The target is a GNAT family acetyltransferase from Bacillota: MIDITRLSSHYITRFLDESDVDKILEVCQQNTLFYEYTEARPTSEQIQDDMKLTPLGIDLSAKHFFGFFADQDLVAVMDLIDGYPKPEIAYIGFFMVNQAYQGKQIGTTIIDEVVAYLRTIGKTVVRLAIDKGNPQSTHFWKKNGFEIISEADVNGWTKLVAERLLASR

The starting design was a 75-residue minibinder: RRERARELAERIERKTGVKAEVSDDDEVLVTVTQETASGRYVIEVYETPRGLEVKVVSDRPSHRKAGFLLAELLQ

Backbone model:
Amino acid sequence: MIDITRLSSHYITRFLDESDVDKILEVCQQNTLFYEYTEARPTSEQIQDDMKLTPLGIDLSAKHFFGFFADQDLVAVMDLIDGYPKPEIAYIGFFMVNQAYQGKQIGTTIIDEVVAYLRTIGKTVVRLAIDKGNPQSTHFWKKNGFEIISEADVNGWTKLVAERLLASR
Amino acid sequence: RRERARELAERIERKTGVKAEVSDDDEVLVTVTQETASGRYVIEVYETPRGLEVKVVSDRPSHRKAGFLLAELLQ
Repeated sequence: MIDITRLSSHYITRFLDESDVDKILEVCQQNTLFYEYTEARPTSEQIQDDMKLTPLGIDLSAKHFFGFFADQDLVAVMDLIDGYPKPEIAYIGFFMVNQAYQGKQIGTTIIDEVVAYLRTIGKTVVRLAIDKGNPQSTHFWKKNGFEIISEADVNGWTKLVAERLLASR
Repeated sequence: RRERARELAERIERKTGVKAEVSDDDEVLVTVTQETASGRYVIEVYETPRGLEVKVVSDRPSHRKAGFLLAELLQ
């Protein structure tokens, strides 16, 4: 069971809901490069949909859609799914750092602490997808210990599946 | 072809717990129908020379993300 309050020593974490959509939208809209490589749109409807989206057969209780906060500022948004596609894997469905907080290794710090916590609860792998051709996300995830293991295509869009192994826990 | 479609439907159900239907279509092997608060959509799984591909029949991009998660699982 993931306890989101243990995911960060630097930021306050809390679940995001419909009352946070405008804050999330603001963060998403500032990251124009991300949206150049995906069919997703930074709209209120897309965010509301993403808050409830789970992989096939995964209960909503396994999904953790939350924010990292510094006071009232939304520093980053994360969608973290417990046990997909296997119980020992945590899946990052979405991760975006507020542009005002980029360039200070904040994203790396967040990922390192999330991974450290996930290891303590018995996860052995973190998995995610990178939009093929996006140089910023490809660089970020590779720098943070993720390796590309495969590709998948949907409706003409290619995503790279990447994993970070936690095996030396 | 029918054997491959049945095997794929069984594999999807085994991996996800969600029922997949064998398709009568010439190109589509199996379909998965989902009904959610954001609407109904259909995920179609095809066989191509490069392997399995997924197409999502929906107006909403979020439904396509569900299709991608399935495509990722099936590789």

The site on the target included an acidic region around E39 and D49, a loop carrying P55 and L56, the aromatic pair Y84 and Y91, and a stretch from S150 to V161. The binder met it mainly through its second helix and third strand. All structures and outcomes here were computed, and none was measured experimentally.

## Variant 1: L73Y

Each variant was compared with its parent, the best design up to that point. The first changed L73 in helix 2, which grazed the target's Y84 and P85. According to the structural model, L73Y decreased binding. Tyrosine engaged those residues no more closely, so its bulk apparently bought little, although binder R50 gained a salt bridge to target D153.

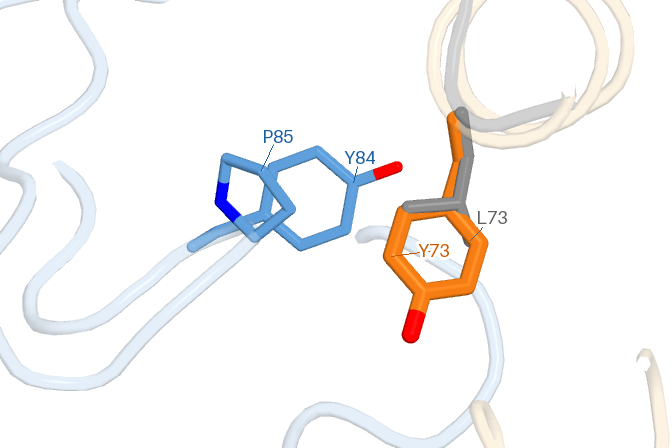
L73Y near target Y84 and P85, with the old side chain gray, the new one orange and target residues blue. Each close-up shows one of several predicted models, with close polar atoms joined by dashes; the discussion ignores those that don't recur across predictions.

## Variant 2: F68L

F68, in helix 2, lay against the target's A129, A152, V154 and K159. The F68L variant showed essentially unchanged predicted binding and was not kept. Leucine retained only V154 and K159, suggesting that a smaller hydrophobic side chain covered what mattered.

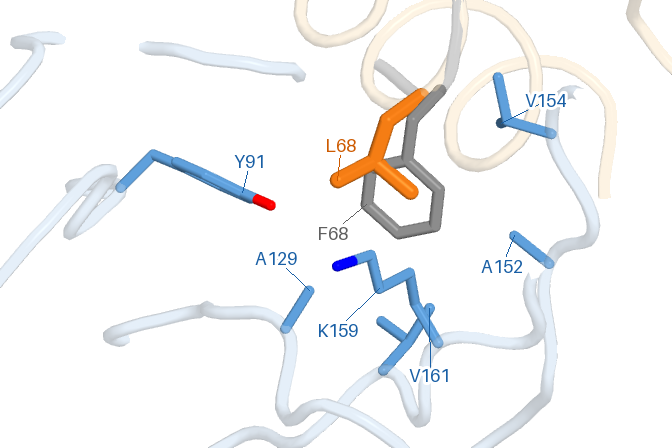
F68L among target A129, A152, V154 and K159.

## Variant 3: T16V

T16, in helix 1, rested on the target's L56. T16V was modelled as unfavorable. Valine touched the same leucine, so the contacts did not explain the decline.

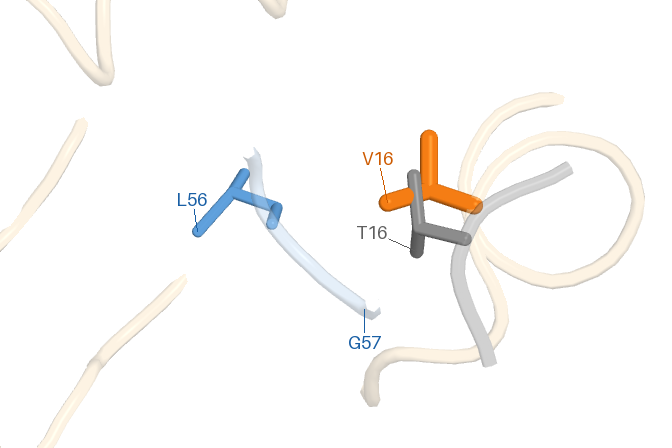
T16V beside target L56 and G57.

## Variant 4: R60Y

The binder's loop residue R60 formed a salt bridge with target D49. The predicted effect of R60Y was a reduction in binding. Tyrosine found no stable partner, and a new hydrogen bond from binder S38 to D49 probably could not replace the lost charge pairing.

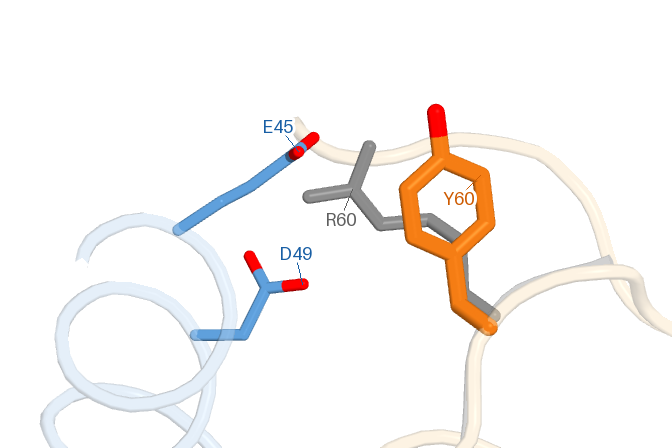
R60Y with target E45 and D49.

## Variant 5: R64I

R64, in helix 2, touched the target's E39 and N155 and formed a salt bridge with E39. R64I strengthened predicted binding greatly, and this variant became the parent. Isoleucine kept both neighbors without the salt bridge. A compact hydrophobic side chain may have fitted better than a long, flexible one whose charge is costly to bury.

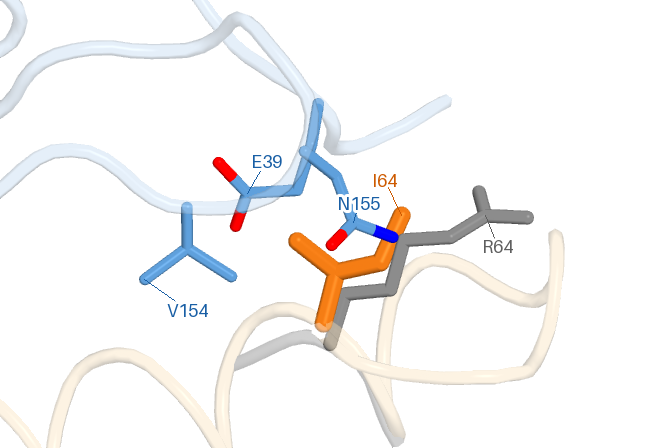
R64I with target E39, V154 and N155.

## Variant 6: V56H

V56, in strand 3, made a backbone hydrogen bond to the target's N155. The binder with V56H was predicted to fall far short of the parent. The bond disappeared, the binder shifted, and histidine only brushed target V154 and N155. Valine favors strands, and the larger ring plausibly disturbed this strand's alignment.

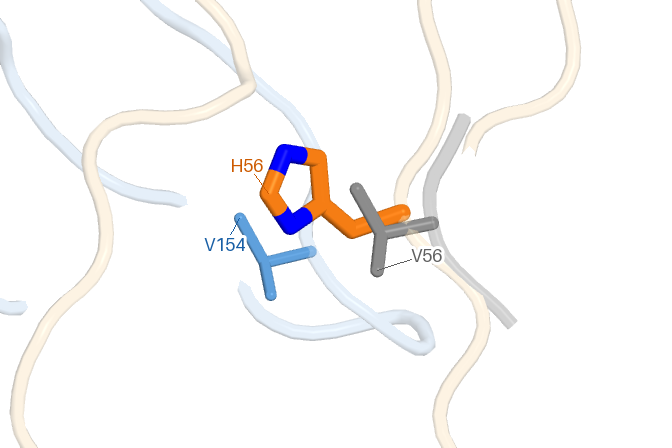
V56H near target V154, with the old binder superimposed on the new pose.

## Variant 7: F68M

In the new parent, F68 contacted the target's A152, D153, V154, W157, T158 and K159. According to the model, F68M left binding about the same, so phenylalanine stayed. Methionine held V154, W157 and K159 and reached E39, again suggesting tolerance for different hydrophobic shapes.

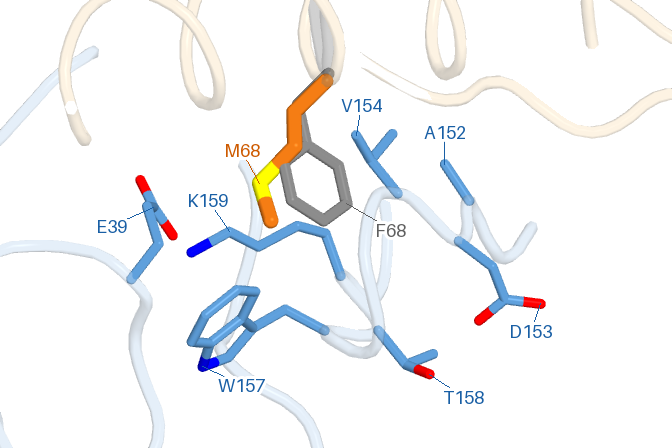
F68M among target E39, V154, W157 and K159.

## Variant 8: I43W

I43, in strand 2, was by now only just within reach of the target's L56. The I43W variant showed poorer predicted binding. Tryptophan settled against L56, but binder L70 lost that contact and binder V54 lost target V154. The large ring may have pushed other parts of the interface apart.

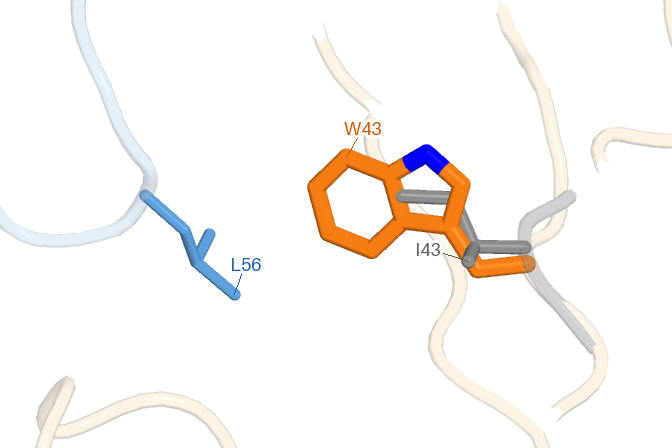
I43W beside target L56.

## Variant 9: I64M, E72L and Q75L

Binder I64 touched target E39 and N155, while binder E72, also in helix 2, hydrogen-bonded to Y91 and contacted V161. The terminal Q75 skimmed target S150 to A152. Together, the substitutions were modelled as strongly unfavorable. The binder could not be placed reliably, and no single substitution could be blamed.

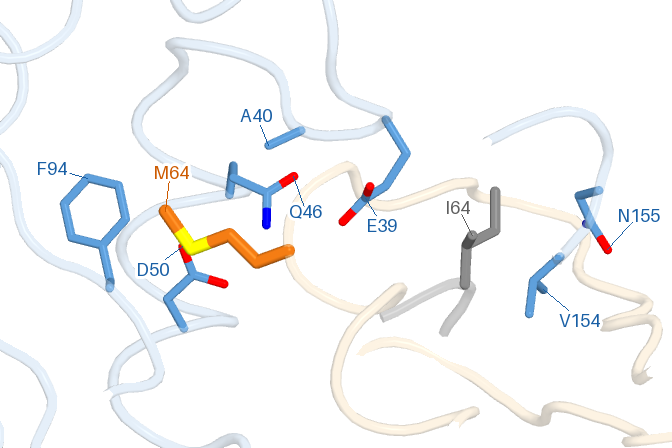
I64M overlaid on the parent's pose, near target E39, V154 and N155.

## Variant 10: E72I

This time E72, with its hydrogen bond to target Y91 and contact with V161, changed alone. The computed effect of E72I on binding was an improvement, and it was carried forward. Isoleucine nestled against both residues, whose ring and methyl groups probably suited a nonpolar partner. Binder L69 also regained packing against target Y84, and Q75 hydrogen-bonded to the backbone of target E151.

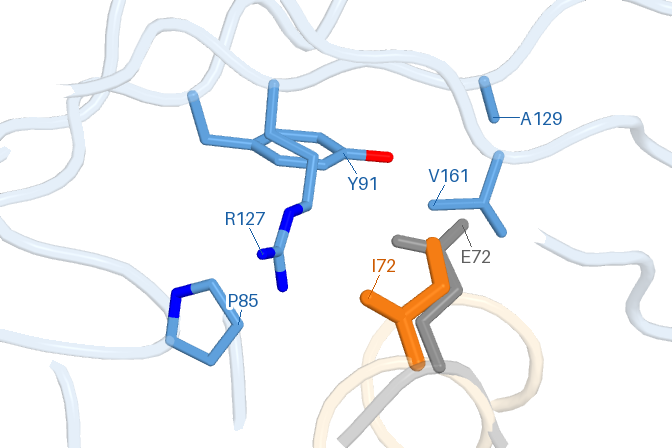
E72I with target P85, Y91 and V161.

## Variant 11: V18L, V56L and I64L

The binder's loop residue V18 touched target L56, V56 bonded through its backbone to target N155, and I64 met target E39 and N155. Changing all three to leucine sharply weakened predicted binding. No dependable binding mode emerged. Each position lost a side chain branched near the backbone, which may have mattered, but their effects could not be separated.

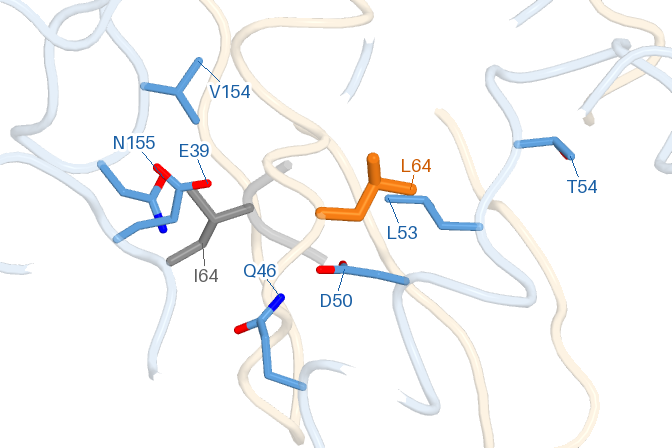
I64L overlaid on the parent's pose, near target E39, V154 and N155.

## Variant 12: I64R

This substitution restored arginine where I64 lay against the target's E39 and N155. The binder with I64R underperformed the parent in the prediction. The salt bridge to E39 returned, supporting the idea that isoleucine's fit was worth more here than a charge pair.

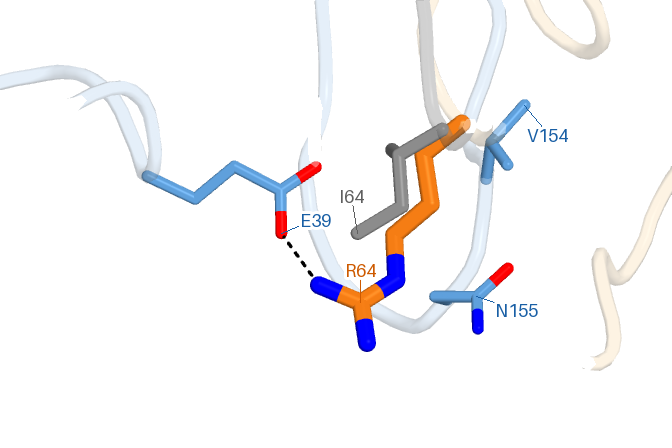
I64R with target E39, V154 and N155.

## Variant 13: L70Q

L70, in helix 2, leaned on the target's L56. According to the model, L70Q decreased binding severely. The binder's placement became uncertain, perhaps because polar glutamine disrupted the hydrophobic cluster around L56 or the binder's own core.

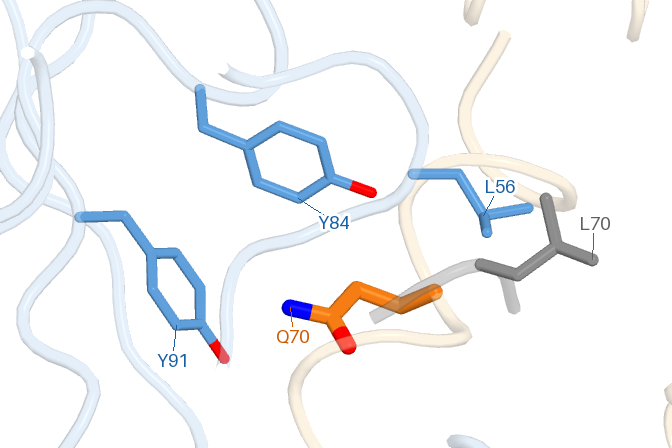
L70Q overlaid on the parent's pose, with target L56, Y84 and Y91.

## Variant 14: L69V

L69, in helix 2, sat among the target's P55, Y84 and Y91, with a backbone hydrogen bond to Y84. The L69V variant showed much poorer predicted binding. Valine kept P55 and Y84, but both it and binder I72 lost Y91. It was probably too short to fill the space, and it is also less comfortable in helices.

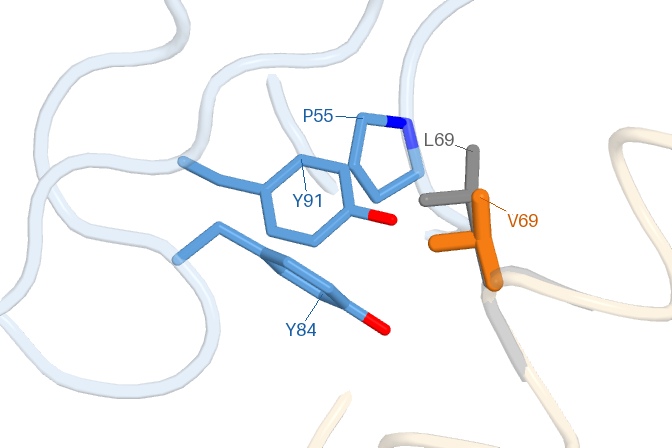
L69V among target P55, Y84 and Y91.

## Variant 15: I64N, F68W and L69W

Along helix 2, I64 touched target E39 and N155, F68 covered the target patch around V154 and K159, and L69 met target P55, Y84 and Y91. The combined effect of the substitutions was a reduction in predicted binding.

N64 hydrogen-bonded to E39 and N155, W68 added target T158, and W69 added target L53, T54 and I81. Binder K65, however, lost its contacts with target L53 and G93. Giving up isoleucine at position 64 may have outweighed the gains, though this variant did not isolate that change.

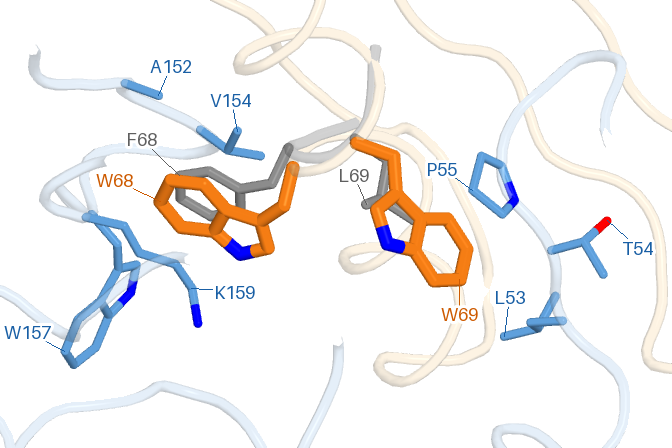
F68W and L69W with target L53, P55, V154 and W157.

## Variant 16: K55N, L69W and A71L

K55, in strand 3, grazed target N155. In helix 2, L69 sat among target P55, Y84 and Y91, while A71 scarcely reached target A152 and V154. Together, the substitutions strengthened predicted binding, and all were carried forward.

W69 again extended to target L53, T54 and I81, L71 pressed against target A152 and D153, and N55 stayed peripheral. Broader hydrophobic coverage was a plausible cause, but no substitution earned individual credit, and L69W had also appeared in a losing combination.

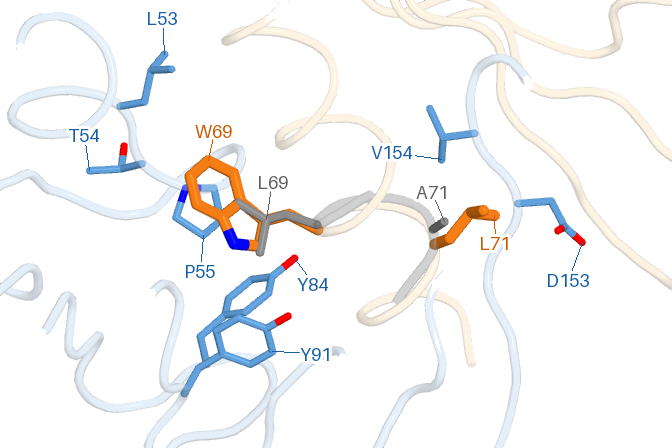
L69W and A71L with target L53, P55, Y84, Y91 and D153.

## Variant 17: F68P

F68 now contacted the target's A152, V154, W157 and K159. The binder with F68P was predicted to bind less well than the parent. Proline kept only V154 and K159, and binder I64 lost V154 and N155. Leucine had managed with the same small footprint, so proline's tendency to distort helices was the likelier cause.

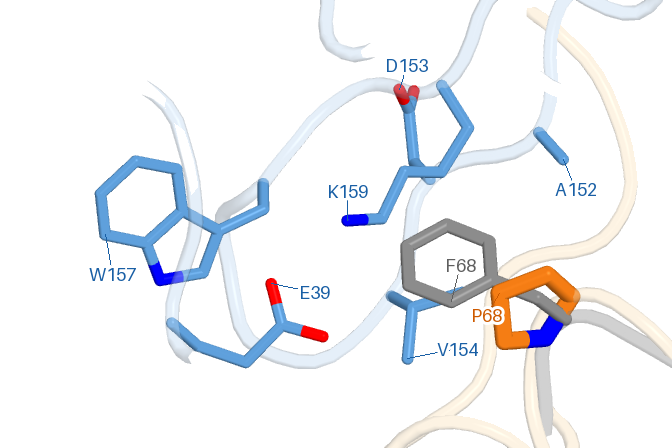
F68P among target A152, V154, W157 and K159.

## What the predictions favor

The best design was variant 16, which carried K55N, R64I, L69W, A71L and E72I. Its interface was modelled with confidence, and its predicted binding was far better than that of the starting design.

Final sequence: RRERARELAERIERKTGVKAEVSDDDEVLVTVTQETASGRYVIEVYETPRGLEVNVVSDRPSHIKAGFWLLILLQ

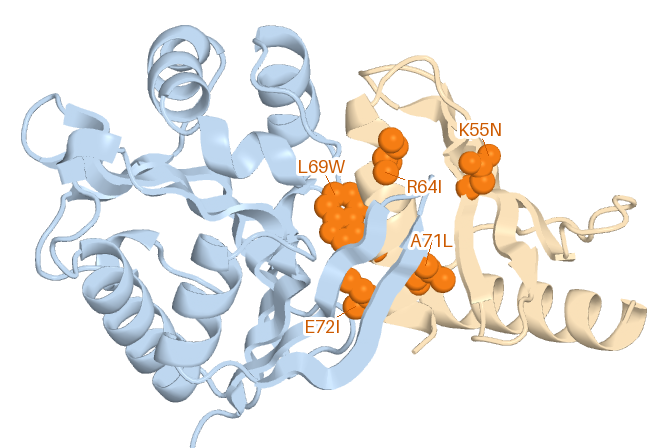
The final complex, with the target pale blue, the binder pale orange and the substituted side chains as orange spheres.

The predictions favor a binder with a largely hydrophobic face on helix 2. That means isoleucine over arginine at position 64, isoleucine over glutamate at 72, and leucine at 70 against target L56. Position 69 needs enough reach to meet target Y91, and tryptophan there did best alongside N55 and L71. Position 68 accepts phenylalanine, leucine or methionine.

Around that face, the models favor keeping binder R60 paired with target D49, binder V56 with its backbone bond to target N155, and threonine at 16. They argue against proline at 68, valine at 69, glutamine at 70, and bulky rings at 43, 56 or 73.